Side-chain swaps in a minibinder against a bacterial NTF2 family protein

The target, a bacterial protein of the nuclear transport factor 2 family: MTGSAPHGAGSIEADIDRKAIALEYLKRLDRGGDFFELFDEHIQFFFPKIGIVNGLDAVKAAFGKIASLLAGITHDYAYFNYVVNGDTVVVEGTSAGTTADGVEFRAGVTHAGRWCDVFEIRDGRIQRLFVYLDPDYAGKDTGRYPWMASTES

The starting binder, a helical protein of 65 residues: MSKFIKRLLDIVETLPKEEQIEIAKELEKKYSLEELEEIFKEAIKHPGNINEFILYIQSAIRSKR

Folding the sequences together gives this model.
Amino acid sequence: MTGSAPHGAGSIEADIDRKAIALEYLKRLDRGGDFFELFDEHIQFFFPKIGIVNGLDAVKAAFGKIASLLAGITHDYAYFNYVVNGDTVVVEGTSAGTTADGVEFRAGVTHAGRWCDVFEIRDGRIQRLFVYLDPDYAGKDTGRYPWMASTES
Amino acid sequence: MSKFIKRLLDIVETLPKEEQIEIAKELEKKYSLEELEEIFKEAIKHPGNINEFILYIQSAIRSKR
């Protein structure tokens, strides 16, 4: 490939490039790599219970707090569901891991581990990352929900 | 091209087999025989499970020869 102007208007290539940046973020997150390199200086980030955080320095601090909840996490890279429109990439999937205090979680087995990340990606950098998931990985708050409290097995 | 192909194959690995076939069909429509051969060469080296993609690309190459 020449790597020149978009081939045939370039929609598939541009979509692949954006998806690849989103996937690289998840891989670096799981492997302890520097995923902050993928972020724009003015990134806007959302995480449940933290809220919206603006700018790379503040986002780094937020990730530090999130990381303190976990001993490890692995995202399940097979069977992602992608929805793409222009700069926006939505990725839905599953994960498994262990909390910092030793509680295991796994989508489909425990209540936690299903996630949805909404990215805006321009100029090879993540401009916006809104993360939608249940942040109670350990299940400390699950007893208050009537659809969970009814299980006795 | 080499960077794009690596990105492409990493994405294909995350797709169910039906979608692996769909993206391969889109590439067949847009890309030349030489481009598809380059993609195939890298795809057979790829460590992830992209078998449906590989099979379709191989078939597409045979059709264009």

The site centres on a target helix bearing I12, E13, I16, D17, K19, A20 and L23, with Y77 in a loop and Y82 in a strand nearby. The binder's first helix lies against this surface, while its second reaches target I12 and I16. Every structure here is a prediction, and every outcome comes from assessing those predicted interfaces, with nothing measured. Swaps are made in the binder, and each candidate is compared with the incumbent, the best design so far.

1. R7M+E35K brings a large predicted loss. Binder R7, in the first helix, forms a salt bridge with target D17 and rests on A20; binder E35, in the third, touches target M1. The candidate cannot be placed with confidence. Methionine has no charge to pair with D17, a plausible cost, but the charge reversal at 35 may also matter.

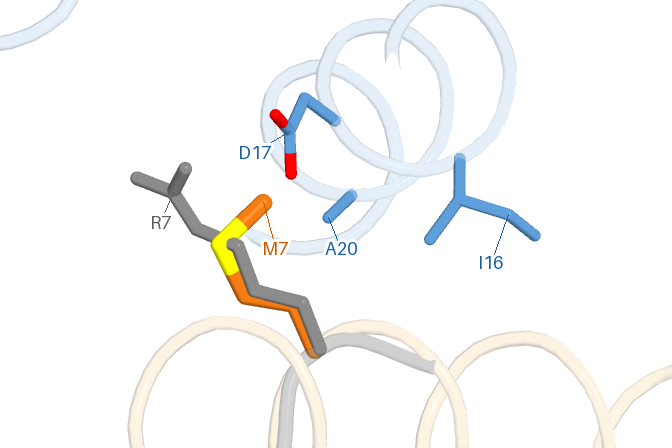
R7M is overlaid on the earlier design's pose near target I16, D17 and A20, with the old side chain gray, the new one orange and target residues blue. These views use one predicted model apiece and draw its polar contacts as dashes; the text goes by what most predictions agree on, which may be fewer bonds.

2. E13D+E26H ranks far worse. Binder E13 has no stable contact, and binder E26 only grazes target I12, so the old contacts hardly explain why no reliable pose emerges. Aspartate and histidine both favor helices less than glutamate does, which could be a factor.

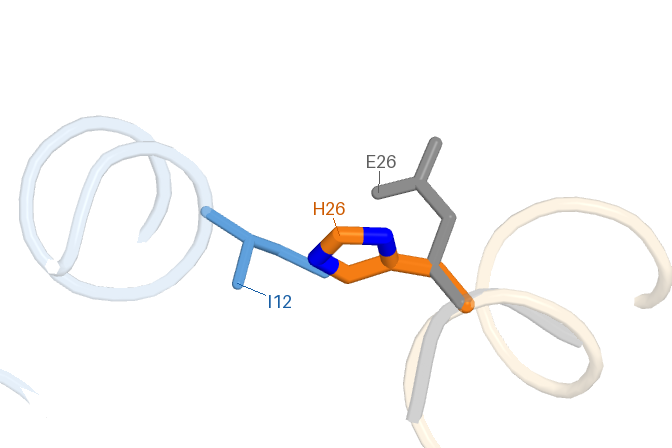
E26H is shown by target I12, superimposed on the earlier pose.

3. F4M+K30M is predicted to be strongly deleterious. Binder F4 lies against target E13 and I16, while binder K30 touches target I12 and makes a backbone hydrogen bond to H7. The new binding mode is uncertain. Losing either the broad aromatic ring or the positive charge could be responsible.

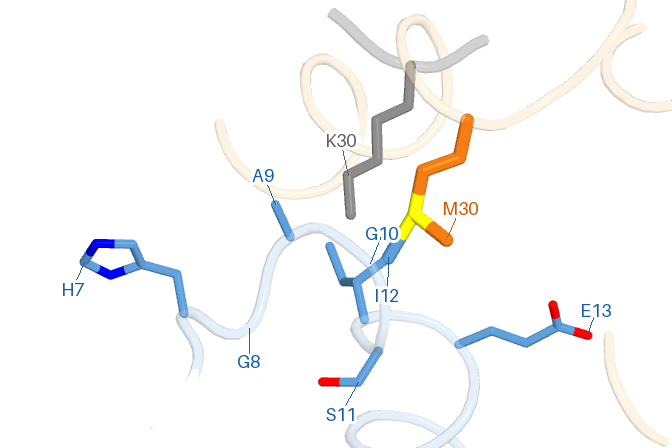
K30M appears beside the target stretch from H7 to E13.

4. L15I is expected to hurt badly. Binder L15 sits in the loop after the first helix, against target Y82, and with isoleucine there the model finds no convincing pose. The two residues are isomers, so the likely problem is shape: isoleucine branches closer to the backbone.

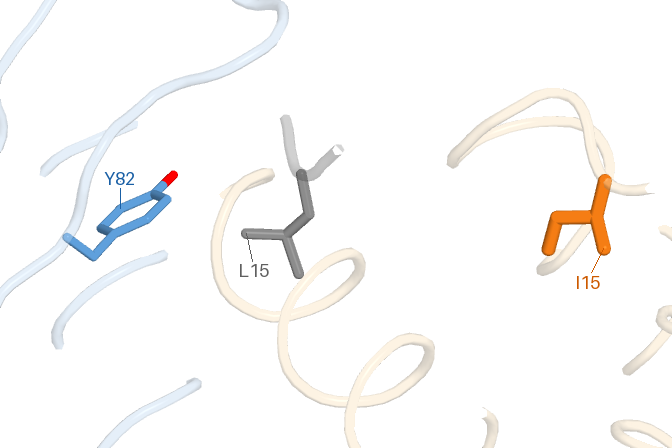
L15I is mapped onto the earlier pose next to target Y82.

5. E26A+E35R ranks worse. Binder A26 brushes target I12 much as glutamate did, but R35 gives up the contact with target M1. Elsewhere, binder I11 slips off target I16, although binder E13 gains a salt bridge to target K27 and binder K30 meets target E13. The lost packing may outweigh these additions.

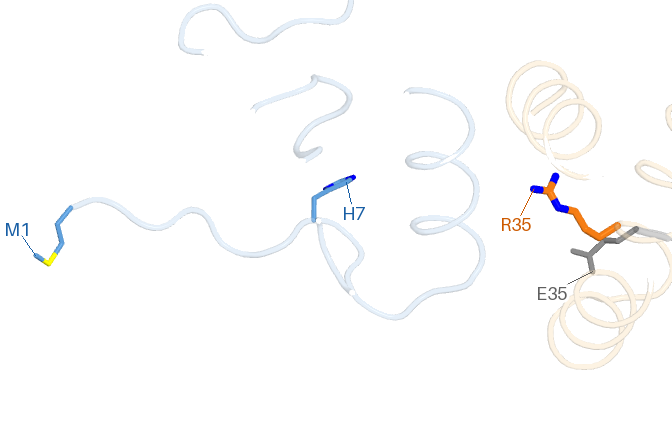
E35R is shown with target M1 and H7.

6. M1L produces a large predicted loss. The binder's first residue originally touches the target's own M1, and the candidate has no dependable pose. One contact between chain ends is a thin explanation for so large an effect.

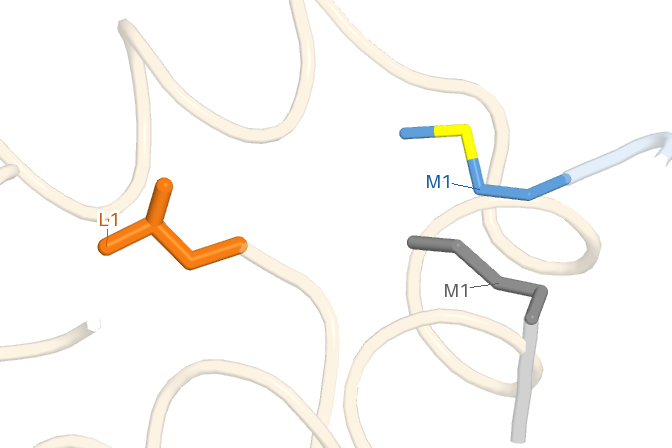
M1L is overlaid on the earlier pose beside target M1.

7. I11M ranks far worse. Binder I11, in the first helix, nestles among target I16, K19, A20 and L23. Methionine is also hydrophobic, yet the model no longer settles on a placement. A longer, more flexible chain may fit poorly where the helices come close.

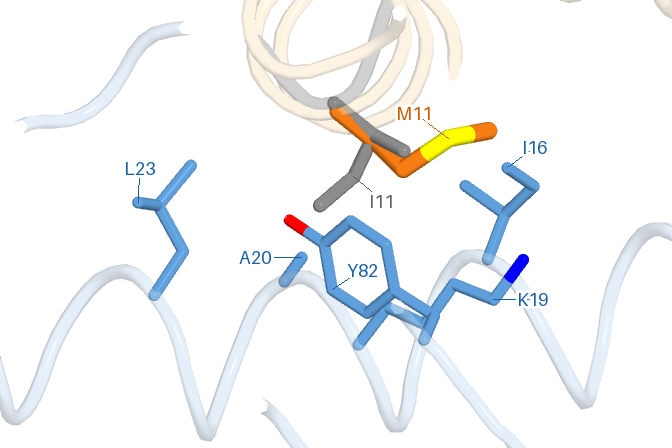
I11M is superimposed on the earlier pose among target I16, K19, A20, L23 and Y82.

8. I11Y+E35F is predicted to be highly deleterious. Aromatic rings replace both the isoleucine facing the target helix and the glutamate touching target M1, and the pose becomes unreliable. Crowding at position 11 would agree with the methionine result, though F35 cannot be cleared.

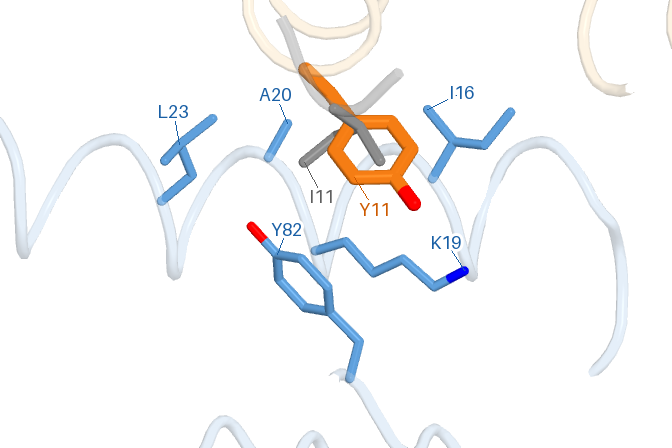
I11Y is shown with target I16, K19, A20, L23 and Y82.

9. With I11V+T14W, the predicted loss is large. Binder T14 fits against target L23, Y77 and Y82 and hydrogen-bonds to Y82. Tryptophan is much bulkier and lacks the hydroxyl, while valine trims position 11. No trustworthy pose remains, and this pair alone cannot show which swap is responsible.

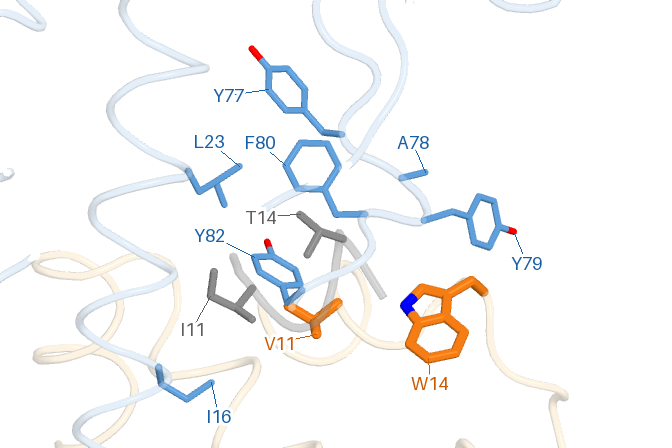
T14W+I11V is overlaid on the earlier pose near target I16, L23, Y77 and Y82.

10. I11V alone gives a predicted gain and becomes the incumbent. Binder V11 keeps the contacts with target I16, K19 and A20 but no longer reaches L23, and binder K30 now lies against target E13. Valine retains isoleucine's branching with one carbon fewer, perhaps letting the helices seat more comfortably. That fits the losses with methionine and tyrosine, and points to T14W as the trouble in the previous candidate.

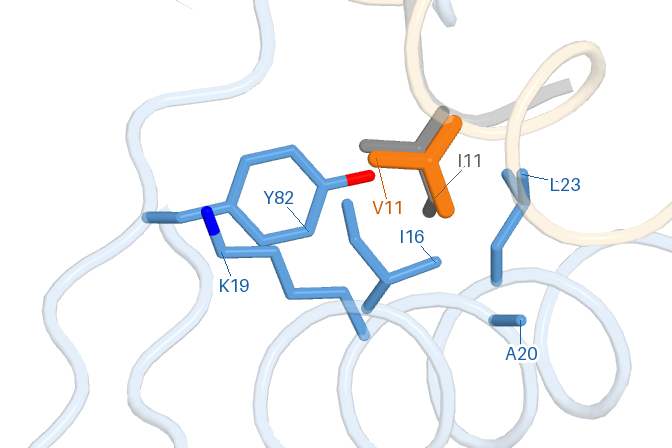
I11V is shown among target I16, K19, A20, L23 and Y82.

11. L27M is expected to hurt. Either side chain at this second-helix position touches target I12, but with methionine, binder Y31 stops packing against target E13. Branched leucine may hold this end of the interface in better order.

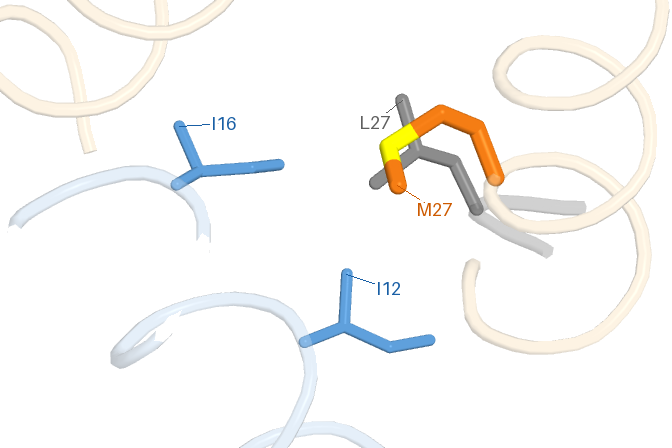
L27M appears beside target I12 and I16.

12. K17P+E22K ranks far better and takes over as the incumbent, with V11 retained. Neither old residue has a lasting target contact. Binder P17 now skims target Y79, its neighbor P16 packs against that ring, and K22 stays clear of the target. Proline at the start of the second helix may stiffen the turn that presents P16, while E22K adds positive charge opposite an acidic target. Neither swap is tested alone, so the credit belongs to the pair.

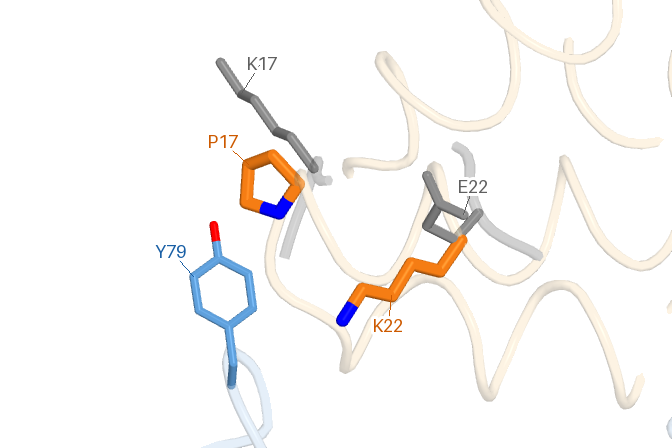
K17P+E22K is shown with target Y79.

13. K29E+I44E results in a predicted loss. These positions, in the binder's second and third helices, make no persistent target contact before or after. Binder T14 even gains a backbone hydrogen bond with target Y79, so contacts do not explain the result. The added negative charge, or an effect on the binder's fold, might.

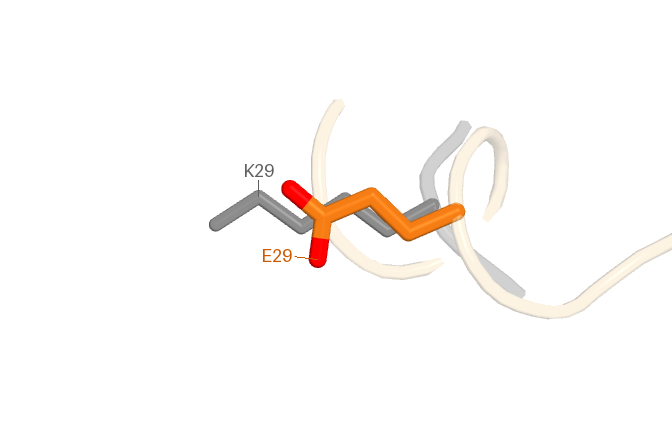
K29E is shown with no target residue near enough to draw.

14. I23Q+I50V is predicted to be strongly deleterious. Binder I23 leans on target I16, a contact that polar Q23 loses; loop position 50 stays off the target. The pose shifts, pulling binder V11 from target I16 and binder E26 and L27 from target I12. Weakened hydrophobic packing at 23 is the natural suspect, although I50V could disturb the fold.

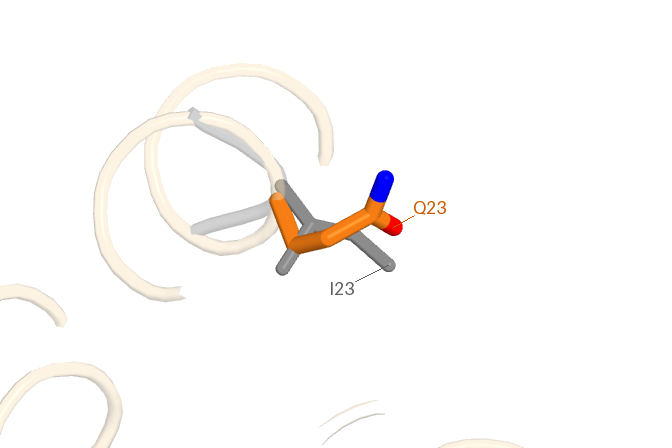
I23Q is shown with the old binder overlaid on the new pose and no target residue within drawing range.

15. R7K+E52A ranks worse. Binder K7 preserves the salt bridge to target D17 and the contact with A20, and position 52, in the fourth helix, remains away from the target. Binder I23, however, loses its hold on target I16, a change that either swap might cause.

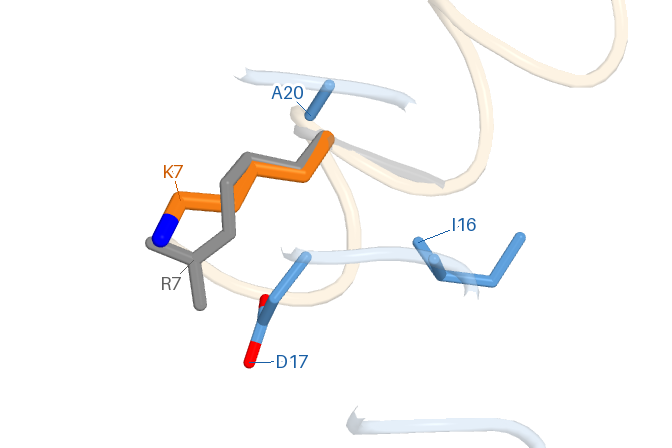
R7K, from R7K+E52A, appears with target I16, D17 and A20.

16. R7K+R65K is also expected to hurt. Again binder K7 pairs with target D17 and touches A20, while the binder's last residue has no regular contact in either form. This time binder T14 parts from target Y77. The repeated loss casts suspicion on the shared swap.

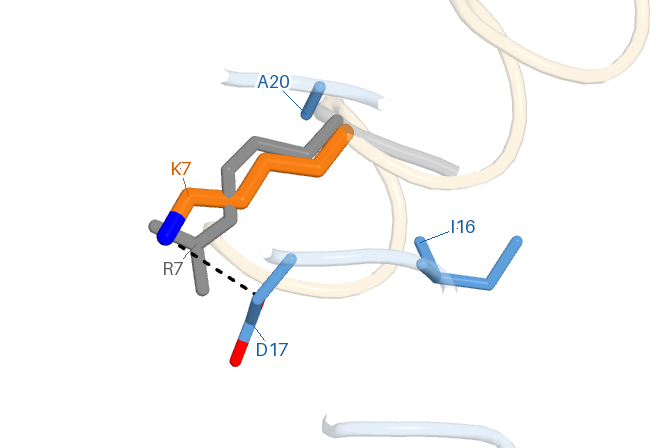
R7K, from R7K+R65K, is drawn beside target I16, D17 and A20.

17. R7K by itself is a predicted loss, so neither earlier partner is needed for a decline. The contacts with target D17 and A20 survive and do not explain the difference. Arginine's longer reach and flat guanidinium group may engage aspartate better than lysine's single amine can.

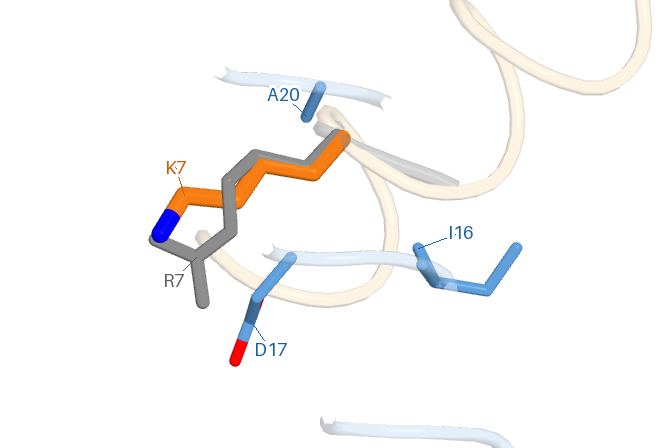
R7K alone is shown facing target I16, D17 and A20.

The best design overall carries I11V+K17P+E22K. It ranks far better than the start, and its interface is predicted with confidence.

Its sequence: MSKFIKRLLDVVETLPPEEQIKIAKELEKKYSLEELEEIFKEAIKHPGNINEFILYIQSAIRSKR

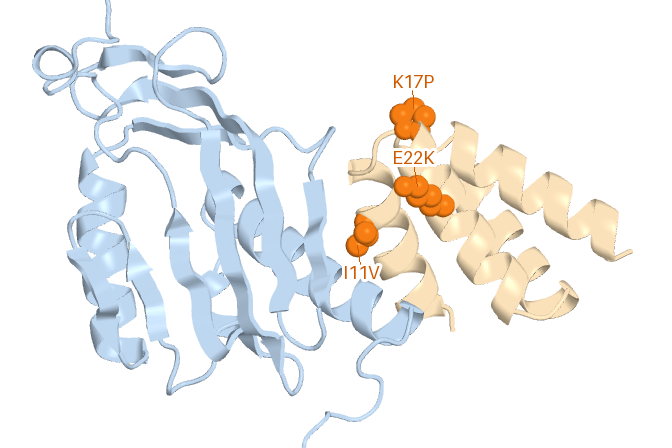
The final complex has the target in pale blue, the binder in pale orange and the side chains that differ from the start as orange spheres.

Along the target helix, the predictions favor a close hydrophobic fit. Binder F4, L8, V11 and I23 gather around target I16, and binder L27 and E26 cover target I12. Position 11 does best with small, branched valine, and position 27 prefers leucine to methionine. Charged and polar partners flank this patch: binder R7 forms a salt bridge with target D17, while target E13 takes a salt bridge from binder K30 and a hydrogen bond from binder Y31.

At the aromatic end of the site, the predictions favor a small hydroxyl-bearing residue at 14. Binder T14 fits against target L23, Y77 and F80, hydrogen-bonds to Y82 and makes a backbone hydrogen bond with F80. Binder L15 rests on target Y82 and binder P16 on target Y79, with P17 and K22 best kept as a pair.

The predictions disfavor long or bulky side chains at binder positions 11 and 14, lysine at 7, isoleucine at 15 and, for unclear reasons, leucine at 1. Evidence against a polar residue at 23, methionine at 4 or 30, and extra negative charge comes only from paired swaps and is less certain. Even conservative swaps can be costly in these models, so side-chain shape deserves as much attention as chemical class.